The target is a bacterial RNA methyltransferase: MAYNKELAEKVRNLLRNTDGLTEKQMFGGLAFMLNGNMACGVVGEELMVRVGPENYQDALAERYTRPMDYTGRPLKGMVYVEEDAVAADLDAWVSRGAEFAGSLPPK

The starting design is a 91-residue minibinder: SPTKLDFILEEVRKVWDSYRKVGKINEEAFNEYKNFVIKELGINSEELQKTLQTVYDLIYLQGPEGDFEEFKMDVRNVFLKYPKVKEKALQ

Predicted starting complex, target first:
């Protein structure tokens, strides 16, 4: 598992008041789970963010995003958020993942 | 004629359906799936264990609300990643 621990701590702090927060190593990084549903995670200097199927095309239209193609094809509703967007908009991207994960039934 | 991979891809349906029905991954069912794959391929390498861990992560992410056919395409690609696993799976 390779992820920037300082970035992971920043994400953890942004989510600190969220009920049901847990962490799980997934997809080569550290994933943050809300009631068992993945919201986002850290891989290297980037985020993986679960924006969901309805918001997927909008997220991909933003600068410094790309499909999360961990399996050799895009995982639907998942984006990588590149370092420049992480630097500029970390809170916003973490919030988008948390909103989608929070909309799902608990696991 | 079907490959070993074809059987492996259909066998994971049991774990997927159980998760979809119950809302939690059935760890015993996933263990049984792992044993099926090991027996079917005749290997138990580090690469196969990484492959199986990725399958577990995909079940966790995409279930229970996801589309099994999309999930199956992702699993297929995961089994084709490591050459030694791919070689056995395509027999």
């Amino acid at each position: 598992m390779a992820y920037n621990k300082e970035l992971a701590e920043k994400v953890r702090n942004l989510l600190r008041n969220t009920d049901g927060l847990t962490e799980k190593q997934m997809f080569g990084g550290l994933a943050f789970m809300l009631n068992g549903n993945m919201a986002c995670g850290v891989v290297g200097e980037e985020l993986m963010v679960r924006v969901g199927p309805e918001n997927y095309q909008d997220a991909l239209a933003e600068r410094y995003t790309r499909p999360m193609d961990y399996t050799g094809r895009p995982l639907k509703g998942m984006v990588y958020v590149e370092e420049d967007a992480v630097a500029a908009d970390l809170d916003a991207w973490v919030s988008r993942g948390a909103e989608f994960a929070g909309s799902l039934p608990p696991k | 004629s079907p490959t070993k991979l074809d059987f492996i891809l259909e066998e994971v349906r049991k774990v997927w359906d159980s998760y979809r029905k119950v809302g939690k991954i059935n760890e015993e069912a996933f263990n049984e799936y792992k044993n099926f794959v090991i027996k079917e391929l005749g290997i138990n390498s580090e690469e196969l264990q990484k492959t199986l861990q990725t399958v577990y992560d995909l079940i966790y992410l995409q279930g229970p609300e996801g589309d099994f056919e999309e999930f199956k395409m992702d699993v297929r690609n995961v089994f084709l990643k490591y050459p030694k696993v791919k070689e056995k799976a395509l027999q």

The site on the target combines strand residues, including Lys24, Met26, Met38 and Arg50, with loops carrying Phe27, Tyr70 through Leu75, and Lys107. The binder meets it mainly with helices 3 and 4 and the loop between them. Each round mutates the best binder so far, called the reference. All structures and binding effects here are computed predictions, not experimental findings.

## Round 1

Q: Is the Gly63Arg variant predicted to bind more strongly than the starting design?

A: No, about equally. In the binder's loop, Gly63 makes a backbone hydrogen bond to target Lys107. Arginine loses that bond and only grazes target Arg50, Leu104 and Pro105. The contacts do not explain why the loss is tolerated. Glycine stays.

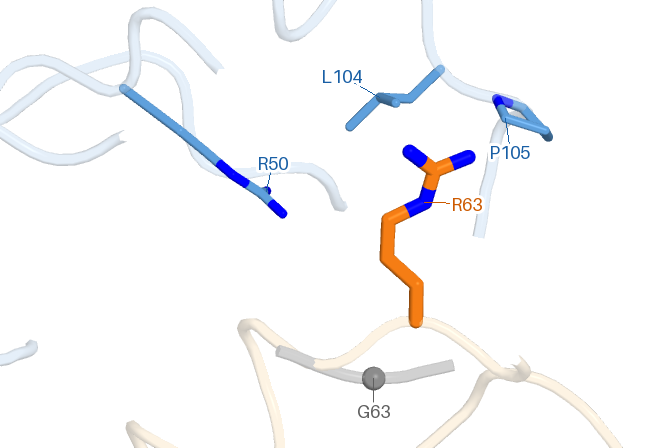
Gly63Arg beside target Arg50, Leu104 and Pro105, with the old side chain gray, the new one orange and target residues blue. Throughout, dashed lines are the polar contacts of just the one model drawn; the text goes by what most predictions agree on, which may be fewer bonds.

## Round 2

Q: Should Leu58Asn count as a predicted gain in binding?

A: No, a loss. Leu58, on binder helix 3, rests against target Phe27, Thr71 and Leu75. Asparagine hardly reaches them, and its polar amide probably suits this largely greasy patch poorly. Leucine stays.

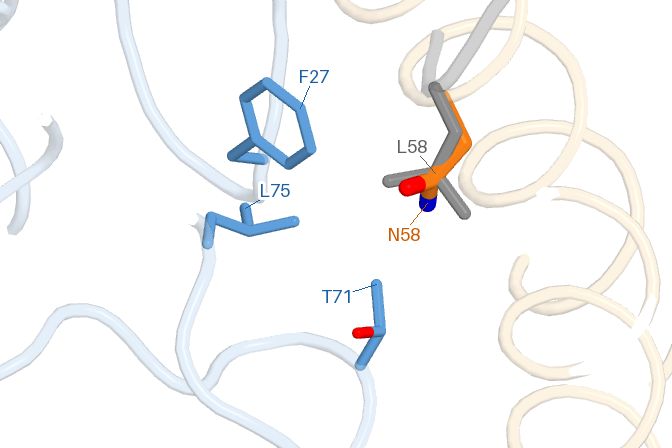
Leu58Asn with target Phe27, Thr71 and Leu75.

## Round 3

Q: Is Val78Ala modelled as better, worse or tied?

A: Better, and it becomes the reference. Val78, on binder helix 4, presses against target Thr71, which alanine only brushes. Binder Asn77 now packs against target Thr71 and Arg73, while binder Asp74 trades target Thr71 for Leu75. The smaller side chain may let the helix settle more comfortably, despite some lost hydrogen bonds.

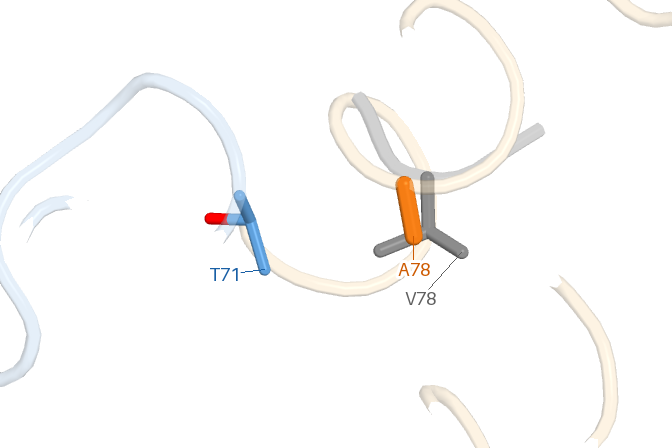
Val78Ala beside target Thr71.

## Round 4

Q: Does Pro64Glu improve predicted binding?

A: No, it is neither better nor worse. Glutamate in the binder's loop lies against target Lys107, which proline only skims, but binder Gly63 loses its hydrogen bond to that lysine. Gains and losses may cancel, and proline stays.

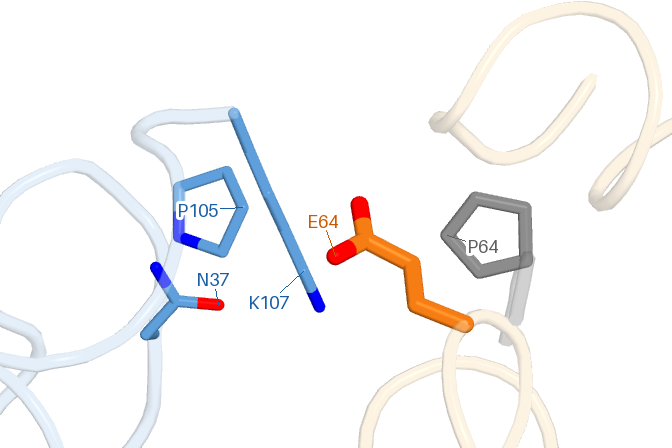
Pro64Glu with target Asn37, Pro105 and Lys107.

## Round 5

Q: Is Asp57Ile expected to bind more strongly than the reference?

A: No, far more weakly. Asp57, on binder helix 3, contacts target Met26 and Phe27 and hydrogen-bonds to the Phe27 backbone. An isoleucine side chain cannot make that bond, but the variant cannot be placed reliably on the target, so the cause is uncertain. Aspartate stays.

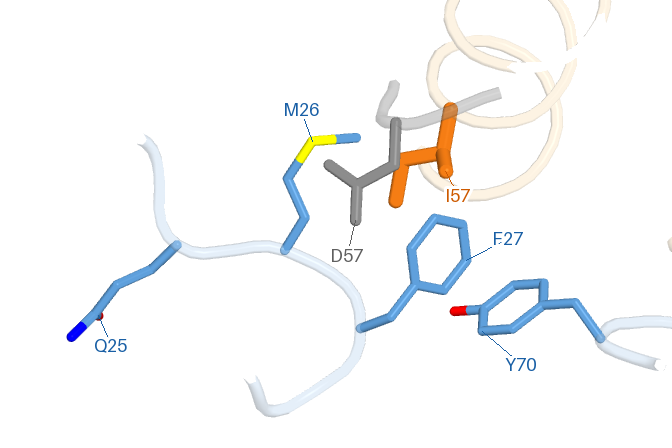
Asp57Ile with target Gln25, Met26, Phe27 and Tyr70.

## Round 6

Q: Do Thr54Lys and Met73Glu together bring a computed gain in binding?

A: No, a loss, and neither is kept. On binder helix 3, Lys54 retains contact with target Tyr70 and adds a hydrogen bond to its backbone. On helix 4, Glu73 meets target Arg73 as methionine does. However, binder Glu70 loses its salt bridge to that arginine, and binder Leu58 leaves target Phe27. Neither mutation can be blamed alone.

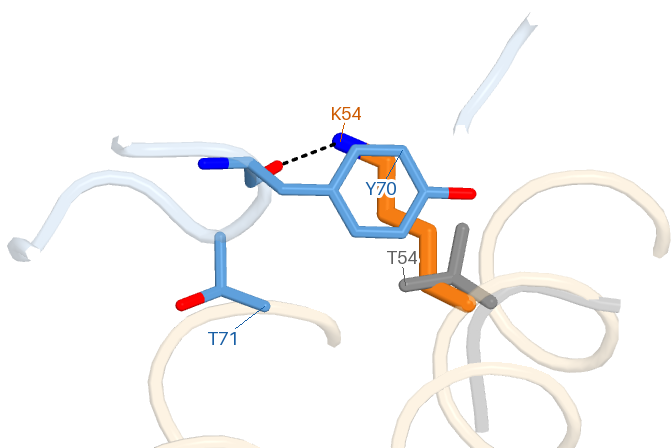
Thr54Lys beside target Tyr70 and Thr71.

## Round 7

Q: Better, worse or tie: what is the prediction for Pro64Arg with Glu70Asp?

A: A tie, so the reference stands. Arg64 in the binder's loop leans on target Lys107, while binder Gly63 loses its bond there. On helix 4, the shorter Asp70 forms a salt bridge with target Lys76 instead of Arg73, and binder Glu65 gains one with target Arg50. These exchanges appear to balance.

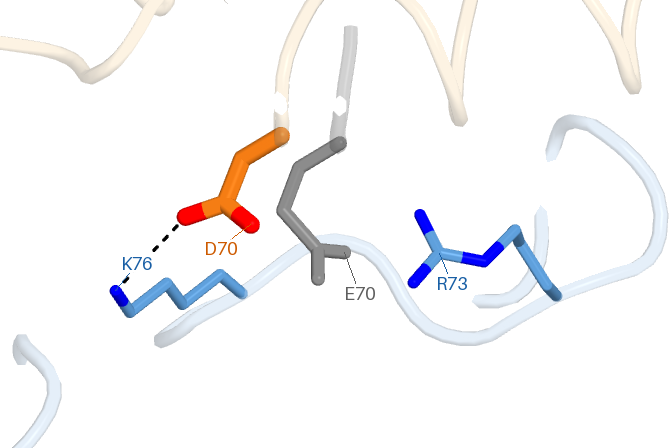
Glu70Asp with target Arg73 and Lys76.

## Round 8

Q: Does Glu70Asp with Asp74Ala improve modelled binding?

A: No, it is a regression, and both are dropped. Binder Asp70 again turns to target Lys76, while Ala74 gives up aspartate's packing and salt bridge. Both helix 4 salt bridges to target Arg73 are therefore gone. Round 7 tolerates Glu70Asp, which points toward Asp74Ala or the combined loss, though neither mutation is tested alone.

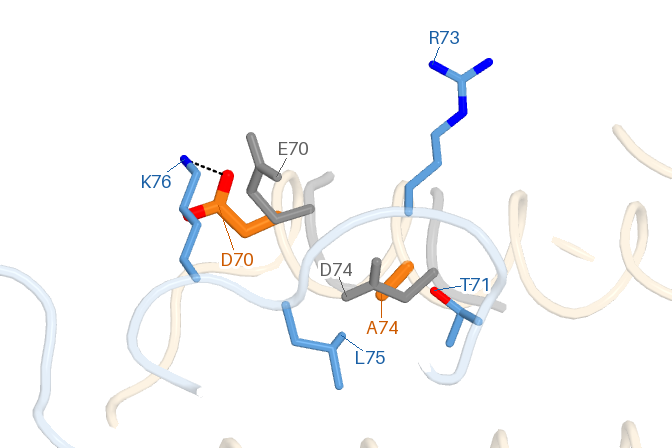
Asp74Ala and Glu70Asp with target Thr71, Arg73, Leu75 and Lys76.

## Round 9

Q: Is Leu58Ser predicted to be a stronger binder than the reference?

A: No, a much weaker one. Small, polar serine abandons leucine's packing against target Phe27, Thr71 and Leu75. The binder shifts, and its Tyr60 and Leu61 lose contacts too, suggesting that Leu58 helps seat helix 3. Leucine stays.

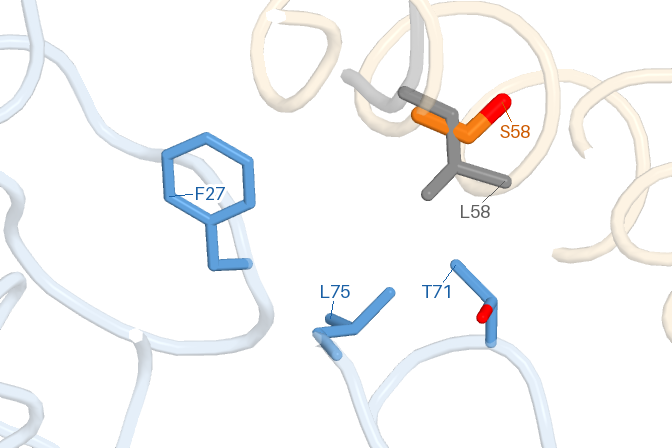
Leu58Ser with target Phe27, Thr71 and Leu75.

## Round 10

Q: Should Asp57Pro with Asn77Gly be expected to gain binding?

A: No, it loses predicted binding and is set aside. Binder Pro57 still touches target Met26 and Phe27 but lacks the hydrogen bond, and binder Gly77 loses the packing against target Thr71 and Arg73. Both residues also tend to destabilize helices, so either could contribute.

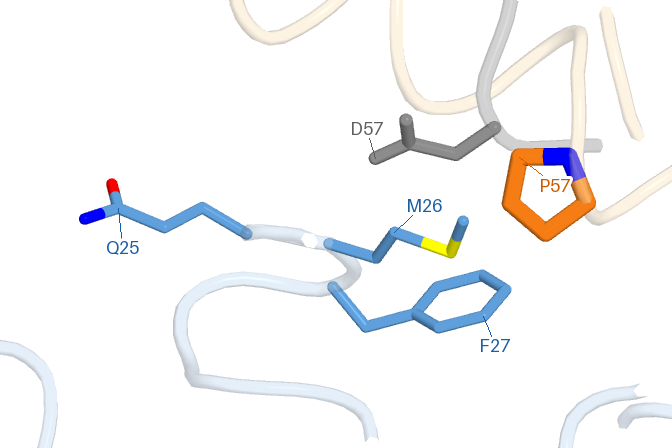
Asp57Pro beside target Gln25, Met26 and Phe27.

## Round 11

Q: Is Gly63Ala computed to be better, worse or tied?

A: Better, and it joins Val78Ala in the reference. The backbone hydrogen bond to target Lys107 persists and nothing new forms, so contacts do not explain the gain. Alanine may steady the binder's loop while preserving the bond that arginine loses.

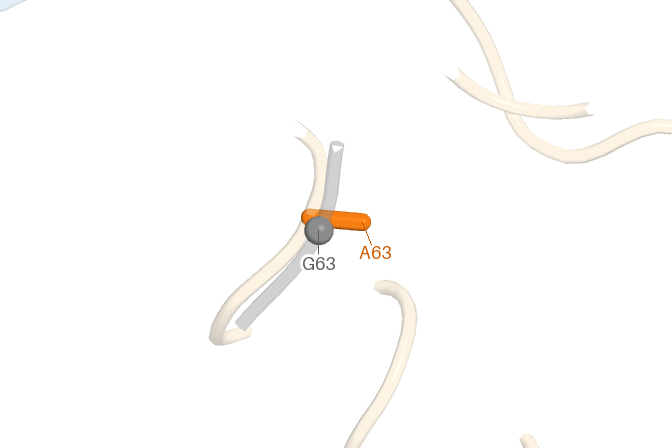
Gly63Ala, with no target residue near enough to draw.

## Round 12

Q: Does Asn77His represent an improvement in predicted binding?

A: Yes, and it is carried forward. On binder helix 4, histidine lies against target Thr71 and Arg73, just as asparagine does. Its ring may offer a better surface to the arginine's flat guanidinium group.

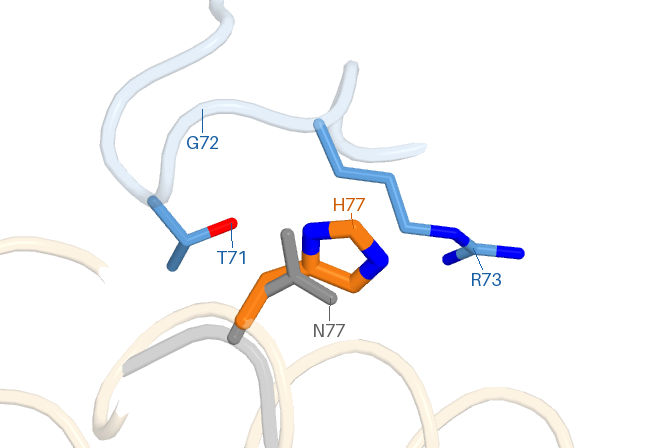
Asn77His with target Thr71, Gly72 and Arg73.

## Round 13

Q: Is His77Glu modelled as a stronger binder than the reference?

A: No, weaker, so histidine stays. Glutamate keeps the same target partners, Thr71 and Arg73, but forms no salt bridge with the arginine. A ring may matter more here than an opposite charge.

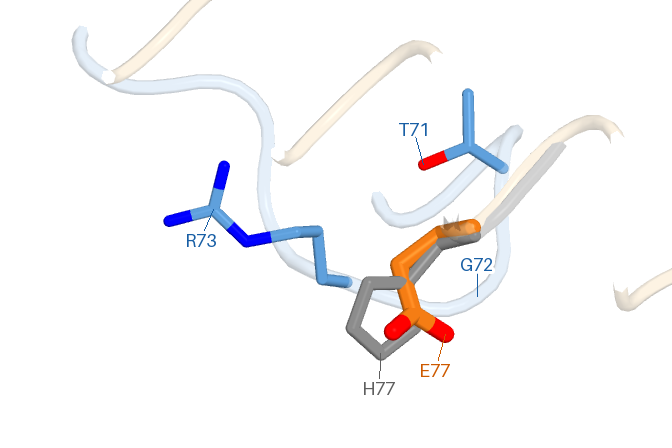
His77Glu beside target Thr71, Gly72 and Arg73.

## Round 14

Q: Should Tyr60Thr with His77Tyr count as a predicted gain in binding?

A: Yes, and both enter the reference. On binder helix 3, Thr60 gives up target Met33 but keeps Lys24, Met26 and the backbone hydrogen bond to Lys107. Binder Tyr77 holds a ring against target Thr71 and Arg73, and binder Pro64 gains contact with target Lys107. The credit cannot be divided between the mutations.

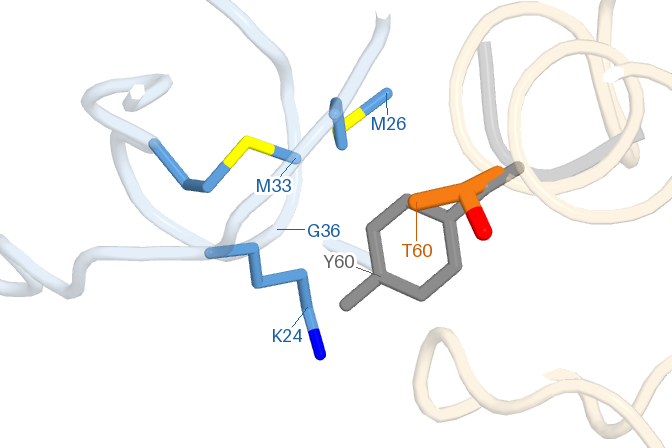
Tyr60Thr with target Lys24, Met26, Met33 and Gly36.

## Round 15

Q: Better, worse or tie: how is Leu58Tyr predicted to fare?

A: Worse, so leucine stays. Tyrosine still meets target Phe27 and Leu75, but binder Asp74 loses target Leu75 and binder Tyr77 loses target Thr71. Extra bulk on helix 3 may disturb the fit of helix 4.

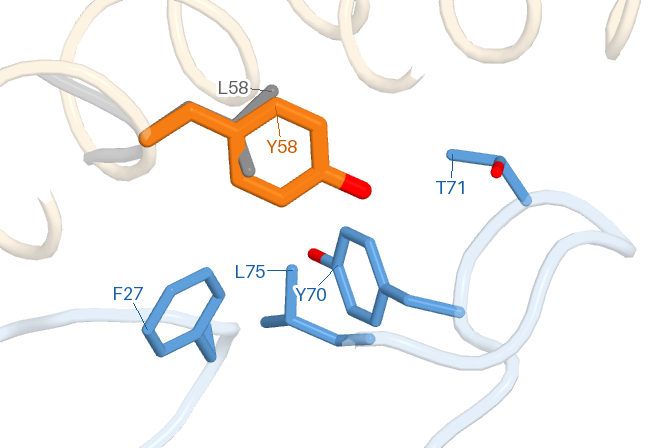
Leu58Tyr with target Phe27, Tyr70, Thr71 and Leu75.

## Round 16

Q: Does Val22Lys improve computed binding?

A: No, it leaves it about the same. Val22, in a binder loop, only brushes target Lys107, and lysine finds no lasting partner. The position probably contributes little, and valine stays.

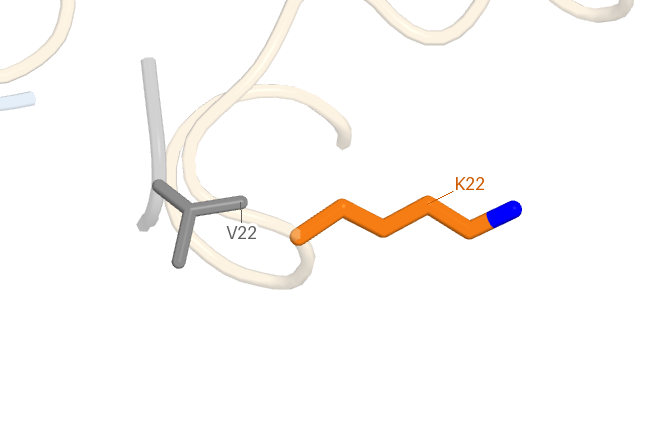
Val22Lys, with the old binder laid onto the new pose and no target residue near enough to draw.

## What the target favors

The best design comes from round 14. It carries Tyr60Thr, Gly63Ala, Asn77Tyr and Val78Ala, has a confidently modelled interface, and is predicted to bind far better than the start.

Its sequence is: SPTKLDFILEEVRKVWDSYRKVGKINEEAFNEYKNFVIKELGINSEELQKTLQTVYDLITLQAPEGDFEEFKMDVRYAFLKYPKVKEKALQ

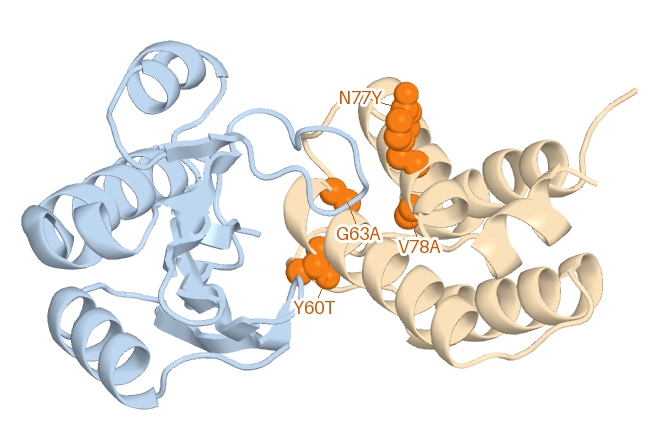
The final complex, with the target pale blue, the binder pale orange and side chains that differ from the start as orange spheres.

On binder helix 3, the predictions favor Asp57, which hydrogen-bonds to the backbone of target Phe27, and a medium-sized hydrophobic side chain, Leu58, against target Phe27 and Leu75. Binder Leu61, never varied, covers target Phe27, Met38 and Arg50. Binder position 60 accepts threonine, at least alongside Tyr77, and the following loop does best with alanine at 63. Both make backbone hydrogen bonds to target Lys107.

On binder helix 4, the predictions favor acidic residues at 70 and 74 pairing with target Arg73, a ring at 77 against target Thr71 and Arg73, and a small residue at 78. Charges introduced at binder positions 22, 63 and 64 bring no evident benefit. The modelled results argue against replacing Asp57, putting small polar or bulky aromatic residues at 58, placing glutamate at 77, or stripping target Arg73 of its salt bridges.